Scientist: The target is a carboxymuconolactone decarboxylase-like domain-containing protein from an unclassified Hydrogenophaga.

Target sequence: MFKKFWYQRSFNAALLELGIATSELNPAFHEEVLSTALREHLTPKEAALLVLSAVYPRLSLVDRLSSIHVVRKWRSSPQVSEANYQRTQSGGLAFAQAPAFRER

Starting binder: DGFPEIARQIRILIKILENTESVRNSPEKRKDLDELKRIFAELMRRFKSGSISDDEILEYFAKIFKLIHKLVQ

In silico complex, binder last:
């Protein structure tokens, strides 16, 4: 019932939310992402973001990950990123510097 | 976050590609995967030693993700 079926639905839905139709993916890659994501305990959204990074490399990895609100601090100061991370700078504002990001 | 999280994502993508049937069945793609692994290992070595600038890290990431894109086609 259970974990793989619902995970796959959530993963494919997350892909569509990012603008990726499953029909445009190499089938072998799509299947292996699913299998590996389950083994590595990734959320469906994390798995979908991996696919996004692989399919649309024109956007730099930093720019794409900035829109996910997780990696913005790497660009601000790599030497002090840990200190900056734990401070309240974590709002979700890093998004502003990727204006053309929404195209496929 | 930051470099460690992106590095983790690259490791997972490499693991995925190692097991992807279309990659395993193509000598050209296996060669590209070997190059991807070599470049990533070099990045990790230079990052750990501190002998790499932010701009150089971005250049490595661009090269790495360009290879990944080629491999998933």
């Amino acid at each position: 019932m259970f974990k793989k079926f619902w995970y796959q639905r959530s993963f494919n839905a997350a892909l569509l939310e990012l603008g990726i139709a499953t029909s445009e993916l190499n089938p072998a890659f799509h299947e292996e992402v699913l299998s590996t994501a389950l083994r590595e305990h990734l959320t469906p959204k994390e798995a979908a973001l991996l696919v996004l990074s692989a399919v649309y490399p024109r956007l730099s990895l930093v720019d794409r990950l900035s829109s996910i609100h997780v990696v913005r601090k790497w660009r601000s100061s790599p030497q002090v990123s840990e200190a900056n991370y734990q401070r309240t700078q974590s709002g979700g504002l890093a998004f502003a510097q990727a204006p053309a990001f929404r195209e496929r | 976050d930051g470099f460690p999280e992106i590095a983790r994502q690259i490791r997972i993508l490499i693991k995925i590609l190692e097991n992807t049937e279309s990659v395993r069945n193509s000598p050209e793609k296996r060669k590209d995967l070997d190059e991807l692994k070599r470049i990533f290992a070099e990045l990790m070595r230079r990052f750990k030693s501190g002998s790499i600038s932010d701009d150089e890290i971005l250049e490595y990431f661009a090269k790495i993700f360009k290879l990944i894109h080629k491999l998933v086609q």

Colleague: All the structures and binding outcomes here are computed, not measured.

Scientist: The first round is I12L/L13Q/I16S/T20L. On the target, binder Ile12 touches Leu42 and Leu50, Leu13 touches Leu50, Ile16 meets Phe29, Glu32, Val33 and Thr36, and Thr20 meets Ala28 and Phe29. What happens?

Colleague: Computed binding goes down sharply, and no reliable placement emerges. Polar glutamine and serine probably suit this largely greasy surface poorly, but no single change can be blamed.

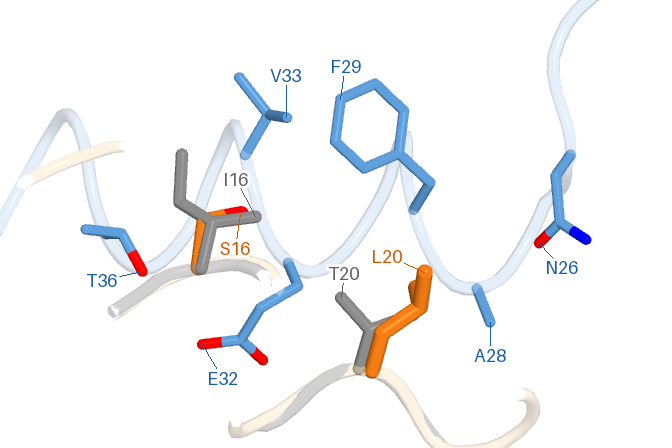
I16S and T20L near target Ala28, Phe29 and Val33, with old side chains gray, new ones orange and target residues blue. Dashes in these pictures mark polar contacts in a single prediction; the text follows the consensus of the predictions, so the two can differ.

Scientist: What about D1S, at a loop aspartate with no lasting target contact?

Colleague: Predicted binding is essentially unchanged. The binder moves, but serine finds no stable partner either.

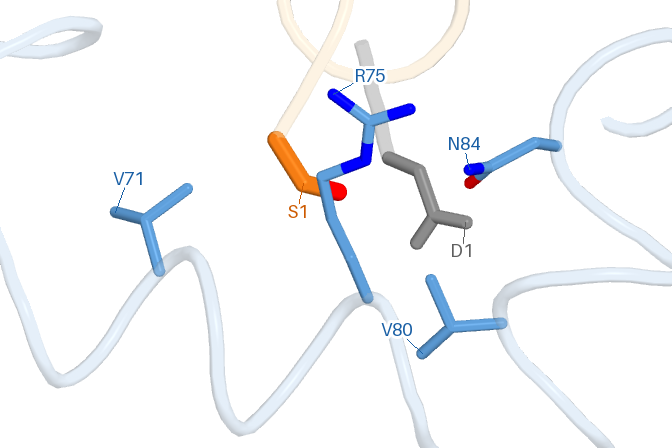
D1S with target Val71, Arg75, Val80 and Asn84.

Scientist: And I68V? Binder Ile68, in the fourth helix, rests against target Ala54.

Colleague: Computed binding holds level. Valine still reaches that alanine as the binder shifts, so the extra carbon seems dispensable.

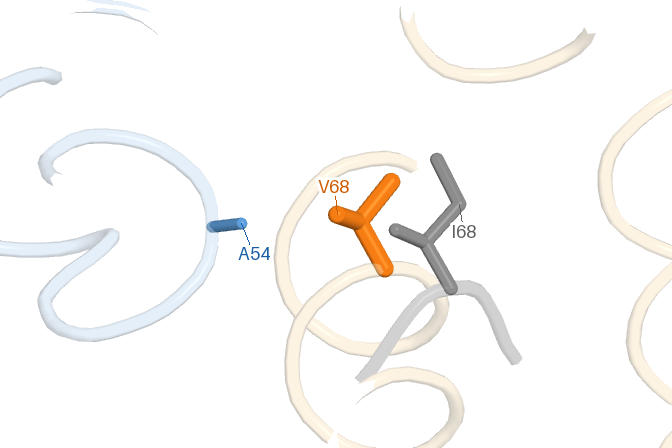
I68V beside target Ala54.

Scientist: T20R replaces the loop threonine lying against target Ala28 and Phe29.

Colleague: That is predicted to destabilize the complex severely, leaving no dependable arrangement. A long, charged arginine may fit badly against these nonpolar side chains.

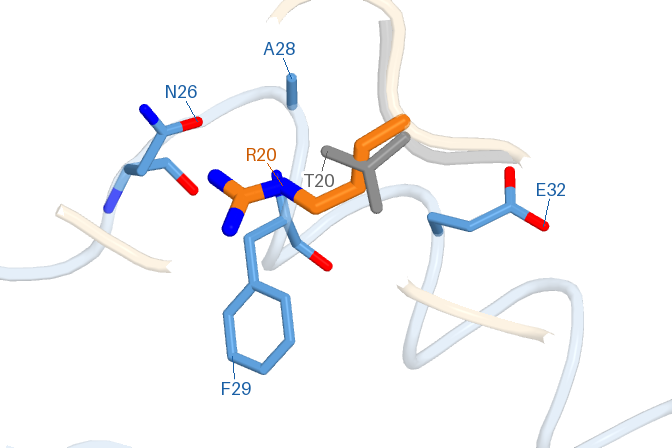
T20R near target Asn26, Ala28, Phe29 and Glu32.

Scientist: How about I16T, where the first helix meets target Phe29, Glu32, Val33 and Thr36?

Colleague: It is a far poorer predicted binder, with no convincing bound structure. Threonine keeps isoleucine's branching but is shorter and carries a hydroxyl, suggesting that the site needs nonpolar bulk.

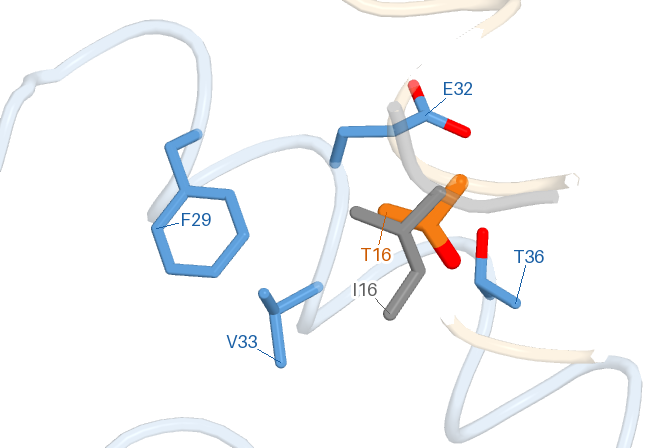
I16T among target Phe29, Glu32, Val33 and Thr36.

Scientist: Next is H69M. Binder His69, in the fourth helix, touches target Val55 and Pro57 and hydrogen bonds to the Val55 backbone.

Colleague: It is expected to reduce affinity greatly, and the binder's position becomes uncertain. Methionine cannot make the same bond and still needs room, perhaps an awkward combination here.

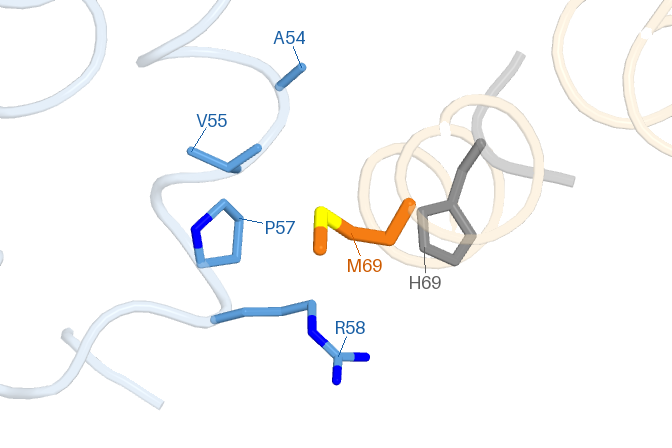
H69M with target Ala54, Val55, Pro57 and Arg58.

Scientist: Take D1L/Q9M/L17F/L58M. Binder Asp1 is free, while Gln9, Leu17 and Leu58 touch target Leu50, Phe29 and Trp74, respectively.

Colleague: The variant is predicted to bind much worse. In a shifted arrangement, Leu1 reaches target Ala94 and Phe95, Met9 and Phe17 keep the old partners, and Met58 moves to target Ser66 and Ile68. Target Phe29 gains binder Leu13 but loses Thr20. These contacts don't explain the drop.

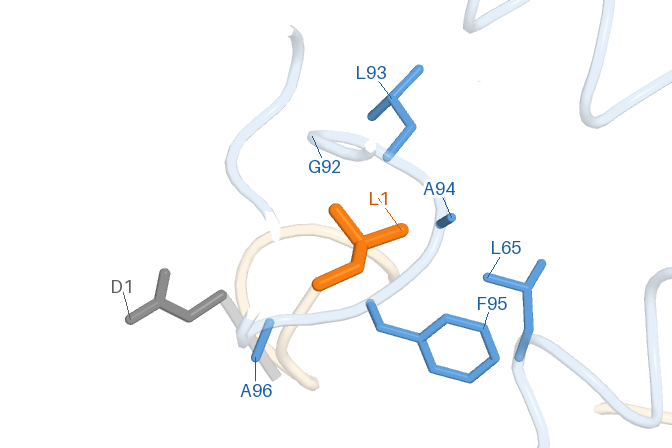
D1L near target Leu93, Ala94 and Phe95.

Scientist: What does K15F do? Binder Lys15, in the first helix, forms a salt bridge with target Glu40.

Colleague: Computed binding goes down. The ring lies against target Thr36 and Arg39. As the binder shifts, His69 loses its bond to target Val55 and touches target Arg58, to which binder Gln73 now hydrogen bonds. Apparently this doesn't repay the lost charge pair.

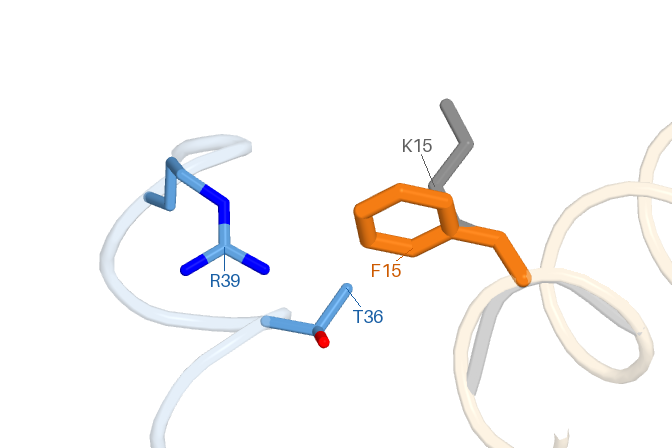
K15F beside target Thr36 and Arg39.

Scientist: I16H puts a ring where isoleucine meets target Phe29, Glu32, Val33 and Thr36.

Colleague: It is predicted to destabilize the complex badly, with no trustworthy placement. Histidine is polar like serine and threonine, so size without hydrophobicity seems insufficient.

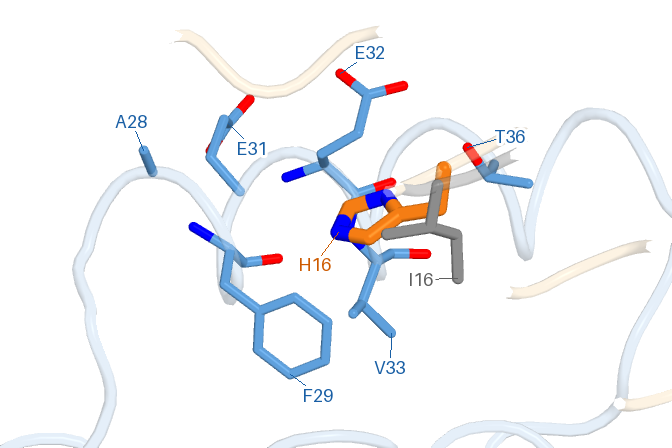
I16H near target Phe29, Glu32, Val33 and Thr36.

Scientist: And H69G, removing the side chain that touches target Pro57 and bonds to Val55?

Colleague: That is predicted to bind better and becomes the running best. Gly69 only grazes target Ala54, but the binder resettles: Gln9 hydrogen bonds to target Ser53, and Leu13 reaches target Phe29. Glycine may free space that histidine and methionine both occupy, improving the fit elsewhere.

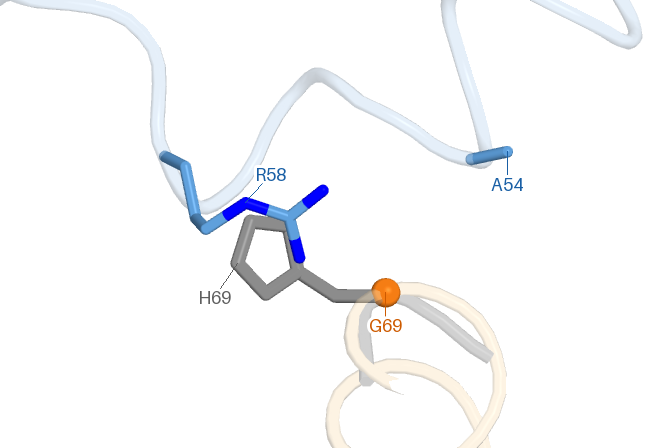
H69G with target Ala54 and Arg58.

Scientist: On that background comes L13N/K48D/L58E/V72A. Binder Lys48 is free. On the target, Leu13 touches Phe29 and Leu50, Leu58 now touches Phe101, and Val72 meets Phe29 and Ala54.

Colleague: Computed binding goes down steeply. The binder moves, Asn13 merely brushes target Phe29, Leu50 and Ser53, and Glu58 grazes target Leu61. Ala72 keeps only target Phe29, and Asp48 stays free. Lost hydrophobic packing is a plausible cause.

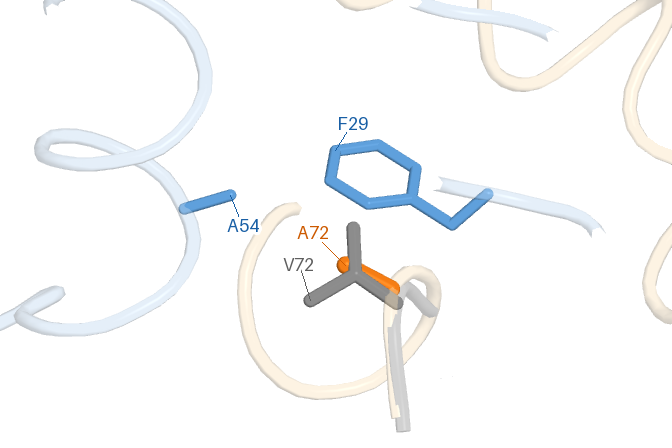
V72A near target Phe29 and Ala54.

Scientist: L17I swaps the first-helix leucine against target Phe29 for its isomer.

Colleague: It is a much poorer predicted binder. Ile17 loses hold of the target, and the binder shifts, separating its Gln9 from target Ser53 and its Leu13 from target Phe29. Branching nearer the backbone may cost the reach that leucine and phenylalanine share.

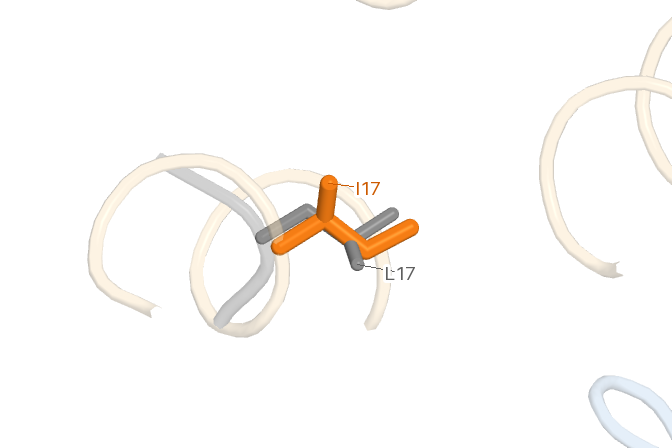
L17I, with no target residue close enough to be drawn.

Scientist: What about N19Y? Binder Asn19, at the end of that helix, lies against target Glu32.

Colleague: Tyrosine is expected to reduce affinity substantially. It still touches that glutamate, but the same contacts of binder Gln9 and Leu13 disappear. Its bulk may nudge the helix out of place.

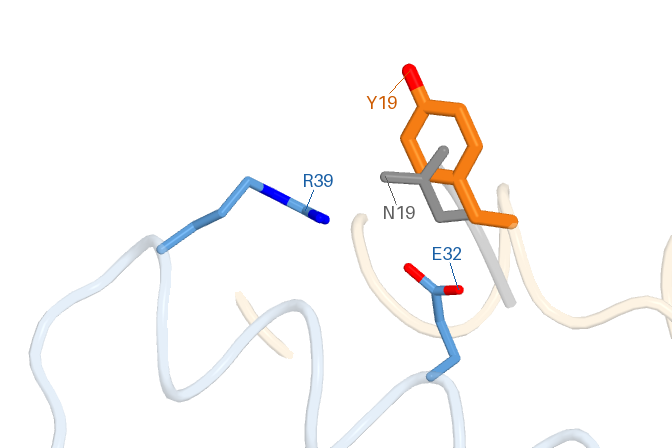
N19Y with target Glu32 and Arg39.

Scientist: Then Q73E. The binder's terminal glutamine touches target Arg58, and its backbone hydrogen bonds to target Asn26.

Colleague: This one is predicted to bind far worse. The backbone bond survives, but the arginine contact goes, and the shifted binder again loses those Gln9 and Leu13 contacts. Glutamate might seem a natural partner for arginine, and why no pair forms is unclear.

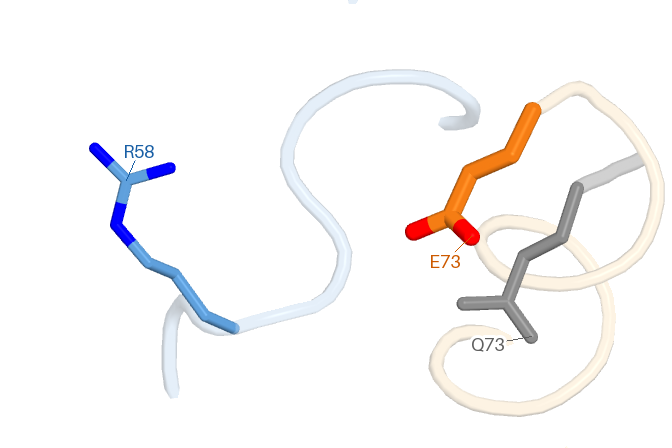
Q73E near target Arg58.

Scientist: Consider Q9K/K15M/N19M/G69N. On the target, binder Gln9 touches Leu50 and bonds to Ser53, Lys15 pairs with Glu40, Asn19 touches Glu32, and Gly69 grazes Ala54.

Colleague: Together they are predicted to destabilize the complex greatly, and no credible arrangement remains. Removing the salt bridge and refilling position 69 are both suspects, though neither is isolated.

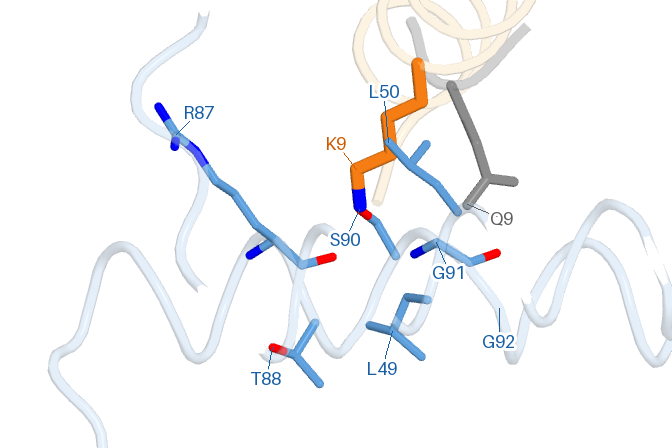
Q9K near target Leu49, Leu50 and Arg87.

Scientist: How does L17F/S51D/L58E/V72A fare? Binder Ser51 is a free loop residue. Leu17 touches target Phe29, Leu58 target Phe101, and Val72 target Phe29 and Ala54.

Colleague: Computed binding stays about the same, so the running best stands. Phe17 and Ala72 both touch target Phe29, Glu58 skims target Leu61, and Asp51 is free. Since L58E/V72A is tolerated here, L13N looks the likelier cause of the earlier drop, although the larger Phe17 could be compensating.

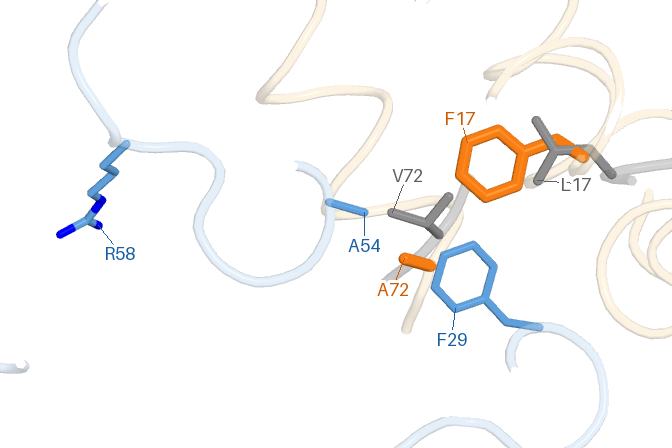
V72A and L17F with target Phe29, Ala54 and Arg58.

Scientist: And E5R/S22T/F47Y/D54N? Binder Ser22, in the second helix, brushes target Asn26 and Ala28, while Glu5, Phe47 and Asp54 have no lasting target contacts.

Colleague: The set is expected to enhance affinity and becomes the running best. The binder shifts, and Thr22 hydrogen bonds to target Asn26. Tyr47 bonds to the backbone of target Phe101, lies against target Arg102 and bonds to it through its own backbone. Asn54 bonds to that arginine's backbone. These bonds may outweigh Arg5 sitting near the like-charged target Arg75, but no change earns individual credit.

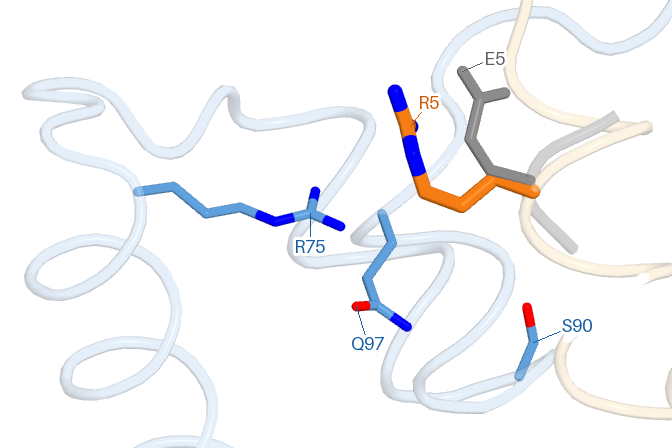
E5R with target Arg75, Ser90 and Gln97.

Scientist: Which design comes out best overall?

Colleague: The one carrying H69G and E5R/S22T/F47Y/D54N. It is a better predicted binder than the start, with a confidently modelled interface.

Final binder: DGFPRIARQIRILIKILENTETVRNSPEKRKDLDELKRIFAELMRRYKSGSISNDEILEYFAKIFKLIGKLVQ

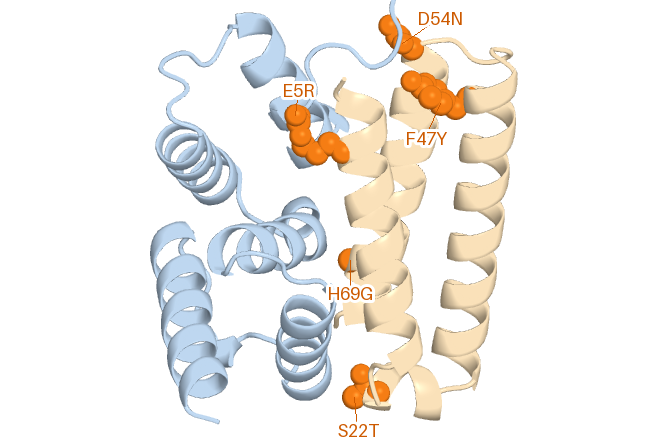
The final complex, with the target pale blue, the binder pale orange and side chains that differ from the start as orange spheres.

Scientist: So what does this target want from a binder?

Colleague: The predictions favor a hydrophobic first-helix face over target Phe29, Val33 and Leu50: isoleucine at binder position 16, leucine at 13, and a residue at 17 that reaches the target's Phe29 ring, as leucine does. Around it, they favor binder Lys15 paired with target Glu40, the modestly sized Asn19 and Thr20, and neutral Gln73. Position 69 does best as glycine.

In the final model, binder Phe3, Ile6, Ile57, Leu58 and Phe61 gather around target Phe101. Binder Thr22, Tyr47 and Asn54 add hydrogen bonds to the target's loops, favored as a group along with Arg5. Binder positions 1 and 68 allow some latitude.

The predictions argue against polar residues at binder position 16, aromatic rings at 15 or 19, isoleucine at 17, arginine at 20, methionine at 69 and glutamate at 73.